The nanobody covered a surface formed by two helical stretches of prefoldin subunit 1 from Rhodosorus marinus, where hydrophobic side chains lay among polar and charged ones. Nothing was measured at the bench: every structure and outcome here was computed.

Target sequence: MSKLDKATVDQVMELGNRVNEIRRHLSQITMQLQNAERERAIARLSLNHLDQLPETTNTFKPVGKMFVLEDKEGLKQQLNESMKQSAEDSAAKASLRDQFVAKLKENEAQVEELTAQLQKQSDGSSSK

Starting nanobody: QVQLVESGGGLVQAGDSLTLSCAASGRISSLQAMGWFRQHPGKEREFVASIIWSVGITYYADSVKGRFTISRDDVKNMVYLQMNSLKPEDTAVYYCAAWLPGSFGVRESEYDYWGQGTQVTVSS

Predicted starting complex, target first:
Amino acid sequence: MSKLDKATVDQVMELGNRVNEIRRHLSQITMQLQNAERERAIARLSLNHLDQLPETTNTFKPVGKMFVLEDKEGLKQQLNESMKQSAEDSAAKASLRDQFVAKLKENEAQVEELTAQLQKQSDGSSSK
Amino acid sequence: QVQLVESGGGLVQAGDSLTLSCAASGRISSLQAMGWFRQHPGKEREFVASIIWSVGITYYADSVKGRFTISRDDVKNMVYLQMNSLKPEDTAVYYCAAWLPGSFGVRESEYDYWGQGTQVTVSS
């Protein structure tokens, strides 16, 4: 049995761990982007529903000294602001996701190259 | 417990360069990322740049892309912000910040630890 280069084996193991970590980050950020889009879609439907309500739209009854809903325009403003902040956050996360993808491709190519080196070491050692 | 200490601020002229440093101490093995924010006079803090520690991925606010570079030194537990081509609009108090795993660190609310801030003033 030929002896494989330990430094190269250790490097492949380290890169493999990094690839797994990047994939975990990609899964997390993709889920967060999908959730944010769904939440914005719900907010858009809520705005459309609010626009269909009469100008004298009722309010929720107060509980203690709190009001659950002040008026139609106040709620619309809150929804619009929430959607704006969500969109800005999603743009930043989309940029990060693209960087994670690029880093993953780079590290995967390195793993392939180093693995090919190890295979050549094994094949060369087995020649008669 | 993590403590963050910024240094390197000062007064410079437009077009100059300046490097800010942030030293992290304490239980830093729990950190996922570090970043820089800045606060202009009379304004809320705004994001400048961040680096995800384990993979070295960086993210920059549009206003500083191409001019600022964030980097890290794992041995010294330092984060640096190299600021080139400084403009009067870059005048602010700059804060170093750190977050825990589970966030991607582009909003102020995602950061748990903050430094004291260092003043950068860019004169025309």

Residues were numbered sequentially along each chain, not by an antibody scheme. The binder's CDR2 lay across target Glu21, Ile22 and the stretch from Ala92 to Lys103, while CDR3 reached from target His25 to Asp89. Each mutant was compared with the parent, the best design up to that point.

The first mutant combined I52V and I57E in CDR2. Binder Ile52 had rested on target Phe100, and Ile57 on target Gln99, Phe100 and Lys103. In the model, the pair rendered the binder less sticky. No reliable pose emerged. A carboxylate beside the target's phenyl ring may have been costly, but the two mutations could not be separated.

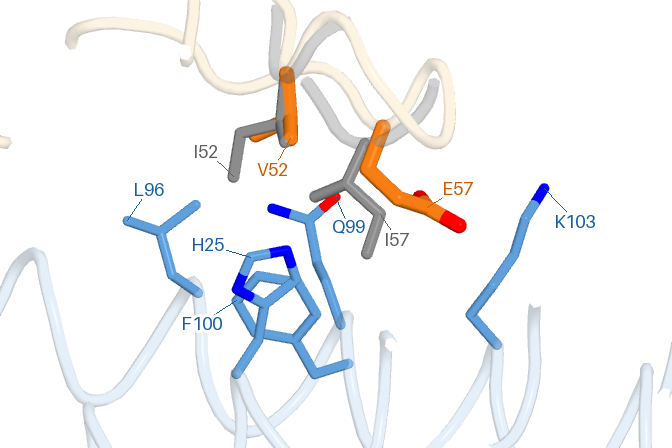
I57E and I52V laid onto the parent's pose near target Gln99, Phe100 and Lys103, with old side chains gray, new ones orange and target residues blue. In every panel, a dashed line is a polar contact in that particular model; some don't hold up in repeat predictions, and the text doesn't count them.

Looked next at W53R with I57T. Binder Trp53 had no steady partner, while Ile57 lay against target Gln99, Phe100 and Lys103. Predicted call: reduced binding. The complex could not be placed with confidence, leaving no contacts to explain the loss.

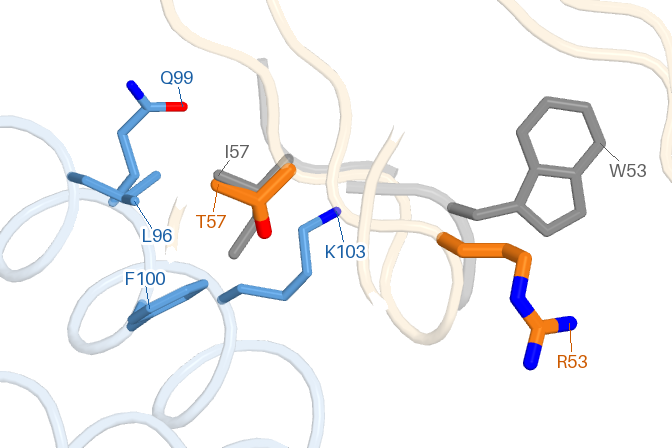
I57T and W53R with target Leu96, Gln99, Phe100 and Lys103.

R107H and E110H changed CDR3 near target Asp89, where binder Arg107 formed a salt bridge and Glu110 brought a like charge close. With both applied, contact with the target was expected to weaken. The pose became uncertain. Histidine is shorter than arginine and mostly neutral, so losing the bridge may have outweighed any relief from repulsion.

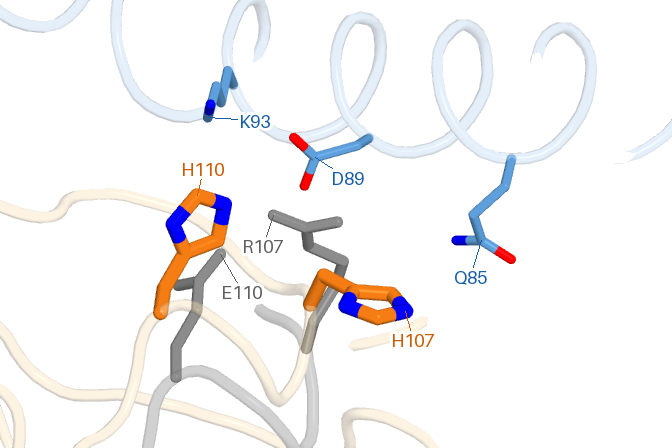
R107H and E110H with target Gln85, Asp89 and Lys93.

W53R was then paired with F104Y. Binder Trp53 lacked a stable contact, whereas Phe104 in CDR3 nestled among target His25, Gln28, Ile29, Gln32 and Phe100. The modelled binder came out stickier. Arg53 found no partner, but Tyr104 kept most of the ring's contacts and hydrogen-bonded to target His25 and Gln28. Binder Val55 gained target Phe100, while the Arg107 salt bridge was lost. A hydroxyl plausibly suited this partly polar site, though it was not tested alone. This mutant became the parent.

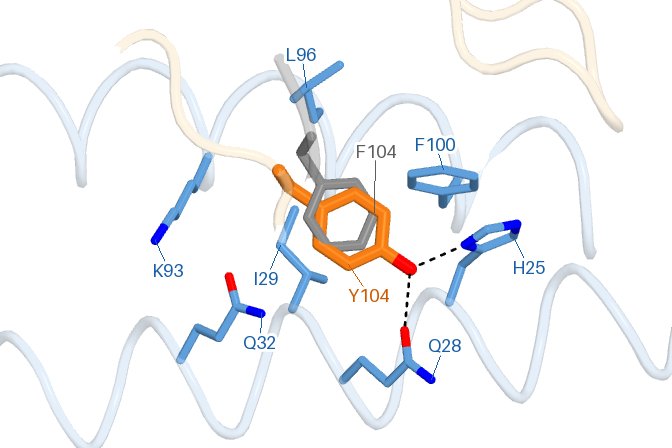
F104Y among target His25, Gln28, Ile29, Gln32, Lys93, Leu96 and Phe100.

Next came S54N and E108R. Binder Ser54 had hydrogen-bonded to target Glu21 and His25, and Glu108 touched nothing consistently. Predicted call: reduced binding. Asn54 instead made a backbone hydrogen bond with target Arg18, Arg108 stayed unengaged, and binder Val55 left target Phe100. A small shift of CDR2 may have been responsible.

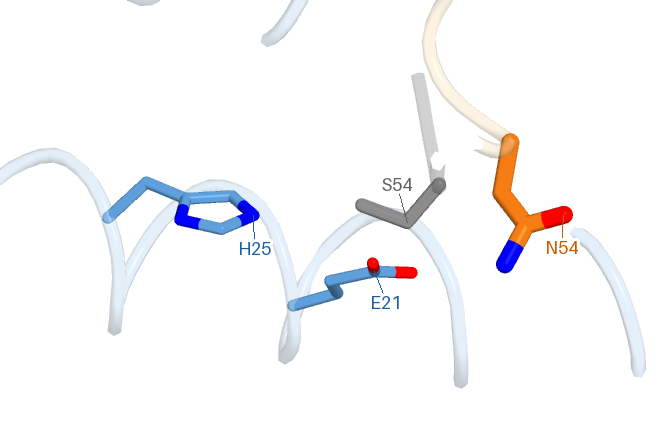
S54N beside target Glu21 and His25.

V55I and Y104F altered two binder residues that touched target Phe100, with Tyr104 also hydrogen-bonding to target His25 and Gln28. Under these mutations, the computed association weakened. Ile55 spread onto target Arg18 and Ile22, while Phe104 kept most of its packing but lost the hydrogen bonds. The added bulk apparently did not make up for the missing hydroxyl.

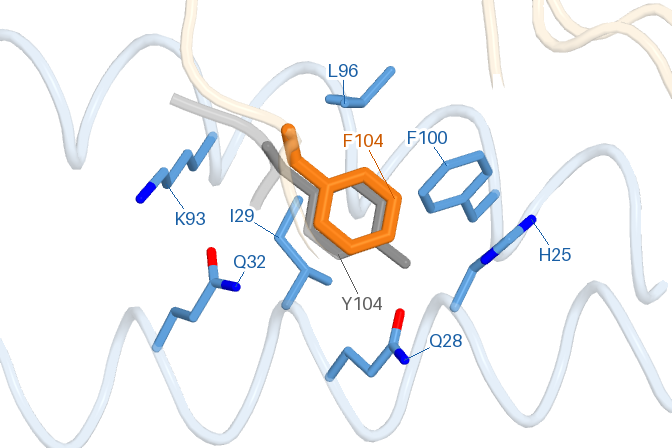
Y104F with target His25, Gln28, Ile29 and Phe100.

A33G in CDR1 and I52V in CDR2 each trimmed a side chain. Binder Ala33 had no regular partner, and Ile52 leaned on target Phe100. Together they made the binder stickier in the prediction. Gly33 made no steady contact and Val52 still met target Phe100. Binder Tyr104 traded its hydrogen bond to target Gln28 for one to the His25 backbone, binder Val106 gained target Asp89 and Lys93, and binder Glu110 no longer crowded Asp89. The smaller residues perhaps let the loops settle better. Both were carried forward.

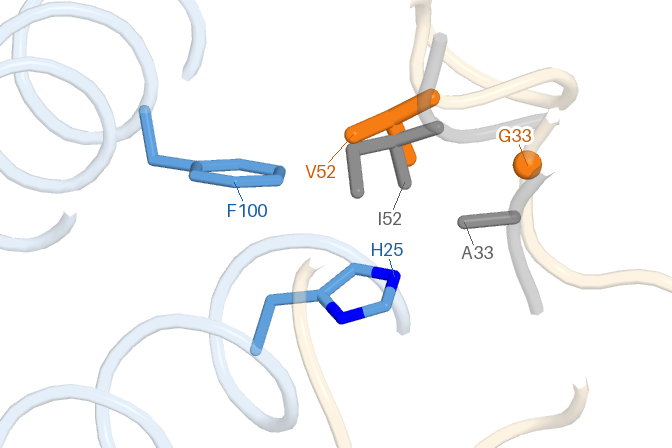
I52V and A33G near target His25 and Phe100.

Looked at I57Y with Y104F. Binder Ile57 had covered target Gln99, Phe100 and Lys103, and Tyr104 had bonded to the side chain and backbone of target His25. Predicted call: greatly reduced binding. No dependable pose remained. Crowding at position 57 may have compounded the loss of the hydroxyl at 104.

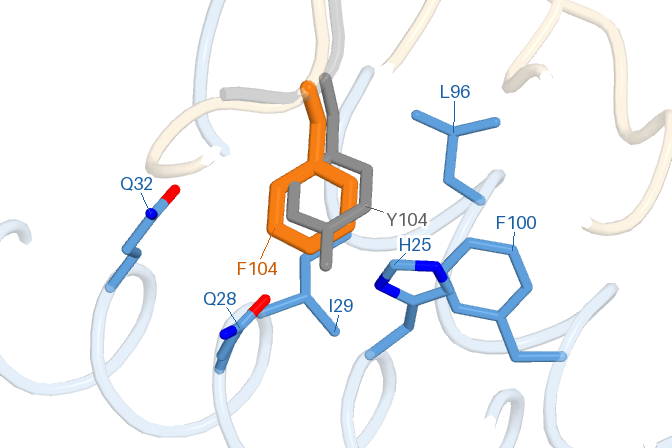
Y104F with target His25, Gln28, Ile29, Gln32, Leu96 and Phe100.

I57H, Y104H and V106I were made together. Binder Ile57 and Tyr104 both touched target Phe100, and Val106 lay against target Asp89, Ala92 and Lys93. With all three applied, contact was expected to weaken sharply. The model settled on no clear arrangement. Histidine probably replaced tyrosine's surface and reach poorly, but no single mutation could be blamed.

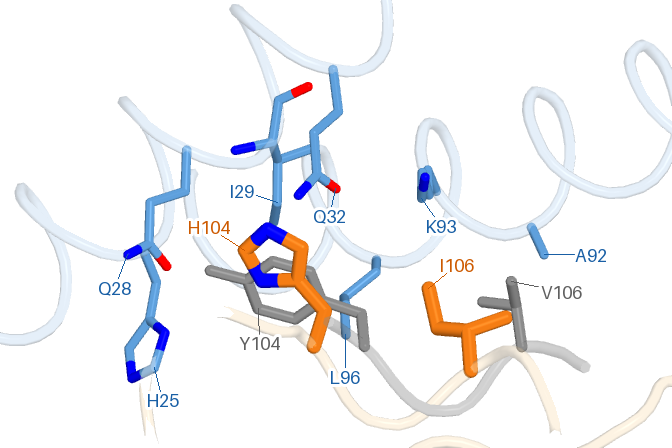
Y104H and V106I with target His25, Gln28, Ile29, Ala92 and Lys93.

S54N and E108R returned, now with I57T. Binder Ser54 had hydrogen-bonded to target Glu21, Ile57 had met target Gln99, Phe100 and Lys103, and Glu108 had no lasting contact. The three rendered the modelled binder stickier. Thr57 kept isoleucine's partners, Asn54 only grazed target Arg18 and Glu21, and Arg108 remained free. Binder Val55 gained target Glu21, while binder Tyr104 recovered its bond to target Gln28 and reached Leu96. Threonine, still branched but smaller and more polar, may have suited this edge. Yet each mutation had appeared in a losing mutant, so the gain seemed to depend on context. This became the new parent.

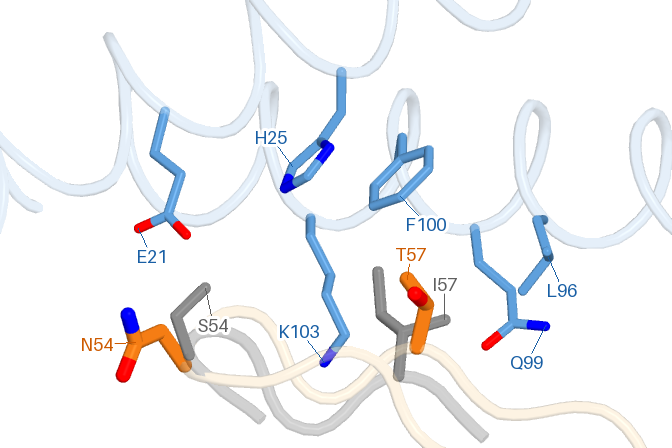
I57T and S54N with target Glu21, His25, Gln99, Phe100 and Lys103.

V55E and T57N followed. Binder Val55 had sat among target Glu21, Ile22, Phe100 and Lys103, with a backbone hydrogen bond to Lys103, and Thr57 against target Gln99, Phe100 and Lys103. Predicted call: much poorer binding. No trustworthy pose was found. Glu55 would have put a charge against hydrophobic residues and near target Glu21, while Asn57 lacked threonine's methyl group.

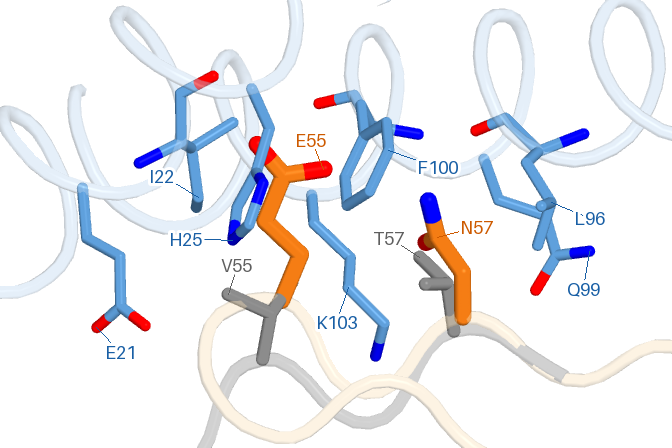
V55E and T57N laid onto the parent's pose near target Glu21, Ile22, Gln99, Phe100 and Lys103.

V52F, N54E and Y59F all fell in CDR2. Binder Val52 had touched target Phe100, Asn54 had skimmed target Arg18 and Glu21, and Tyr59 had lain on target Ala92 and Ser95. Once they were applied, computed contact weakened greatly. Phe52 and Phe59 both reached target Leu96, but Glu54 sat close to the like-charged target Glu21. Binder Val55 and Thr57 lost target Lys103, and binder Gln32 lost target His25. Repulsion, extra bulk or both may have displaced the loop.

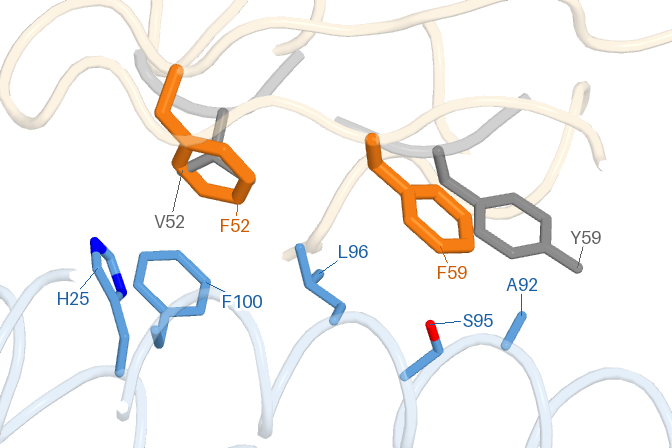
Y59F and V52F with target His25, Ala92, Ser95, Leu96 and Phe100.

Another mutant carried T58D, G102A and R107Y. Binder Thr58 and Gly102 had made backbone hydrogen bonds with target Gln99 and Gln32, respectively. Binder Arg107 had touched target Gln85 and again bridged to Asp89. The binder was predicted to be far less sticky. Both backbone bonds survived, but Tyr107 merely rested against target Asp89. Binder Val106 lost that aspartate, and binder Tyr104 lost target Leu96. The missing charge pair was a plausible contributor.

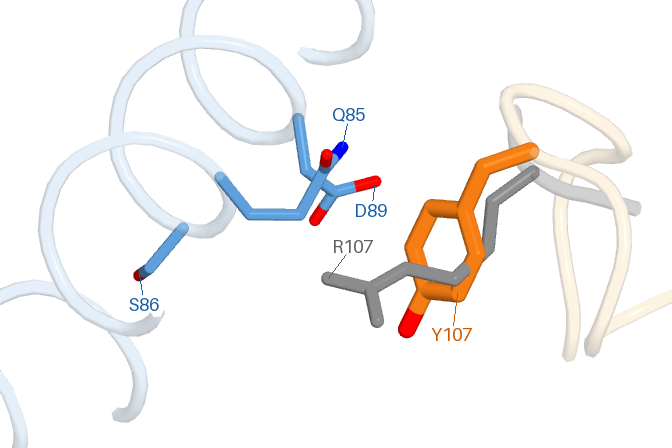
R107Y with target Gln85, Ser86 and Asp89.

Looked at V52S with R107H. Binder Val52 had contacted target Phe100, and Arg107 had paired with target Asp89. Predicted call: sharply reduced binding. Ser52 held no steady contact, and His107 only brushed target Gln85 and Asp89. Binder Gln32 left target His25, and the backbone-mediated bonds of binder Gly102 and Tyr104 disappeared. Removing a hydrophobic contact and a salt bridge together seemed to loosen the wider interface.

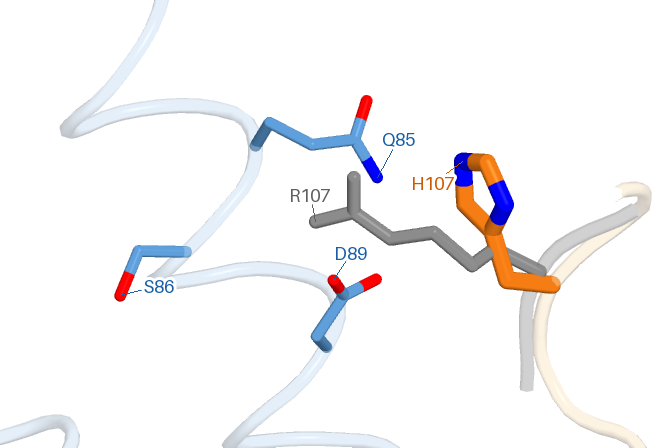
R107H with target Gln85, Ser86 and Asp89.

N54W was combined with Y104F. Binder Asn54 had lain only lightly against target Arg18 and Glu21, whereas Tyr104 had hydrogen-bonded to target His25 and Gln28. With these in place, contact was expected to weaken. Trp54 found no stable partner, and binder Val55 lost target Glu21. Phe104 stayed in its site without the hydrogen bonds or target Leu96, again suggesting that the hydroxyl mattered.

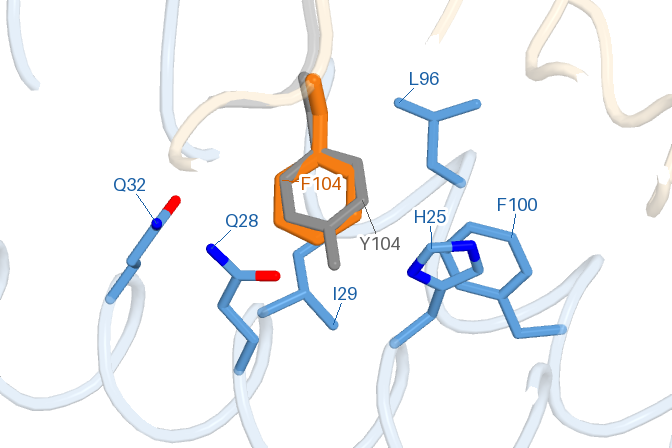
Y104F with target His25, Gln28, Ile29, Gln32, Leu96 and Phe100.

V55H and Y104H put histidine into both loops. Binder Val55 had touched target Glu21, Ile22, Phe100 and Lys103, and Tyr104 had spanned from target His25 to Leu96 and Phe100. The pair left the modelled binder far less sticky. Its position on the target was unresolved. The polar rings probably matched the hydrophobic patch around target Phe100 poorly.

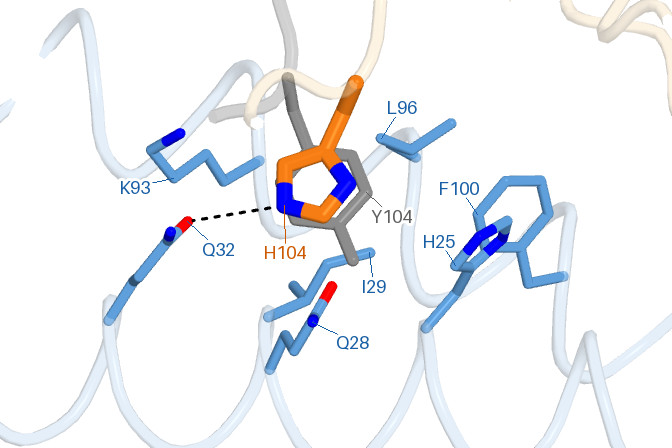
Y104H with target His25, Gln28, Ile29, Leu96 and Phe100.

The best design carried A33G, I52V, W53R, S54N, I57T, F104Y and E108R. It had a confidently modelled interface and was predicted to bind far better than the start.

Final nanobody: QVQLVESGGGLVQAGDSLTLSCAASGRISSLQGMGWFRQHPGKEREFVASIVRNVGTTYYADSVKGRFTISRDDVKNMVYLQMNSLKPEDTAVYYCAAWLPGSYGVRRSEYDYWGQGTQVTVSS

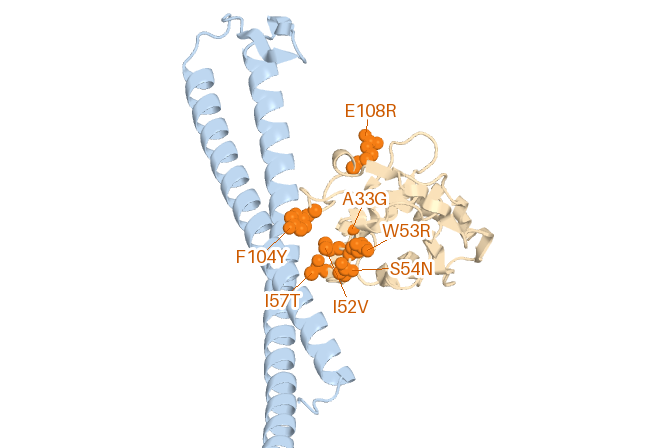
The whole final complex, with the target pale blue, the binder pale orange and side chains that differ from the start as orange spheres.

No mutation was tested alone, so the lessons remained inferences. The predictions favored tyrosine at binder position 104, with its ring against target Ile29, Leu96 and Phe100 and hydrogen bonds to His25 and Gln28. Around target Phe100 they favored compact, branched binder residues: valine at 52 and 55, and threonine or isoleucine at 57, depending on context. Near target Asp89 they favored binder Arg107 for a salt bridge, with Val106 alongside. Binder Gln32, Tyr59 and backbone bonds at 58 and 102 completed the interface, while 33, 53 and 108 made no steady contact.

The patterns to avoid, by these predictions, were acidic binder residues at 54, 55 or 57, rings at 52, 55 or 57, serine at 52, phenylalanine or histidine in place of Tyr104, and loss of the positive charge at 107.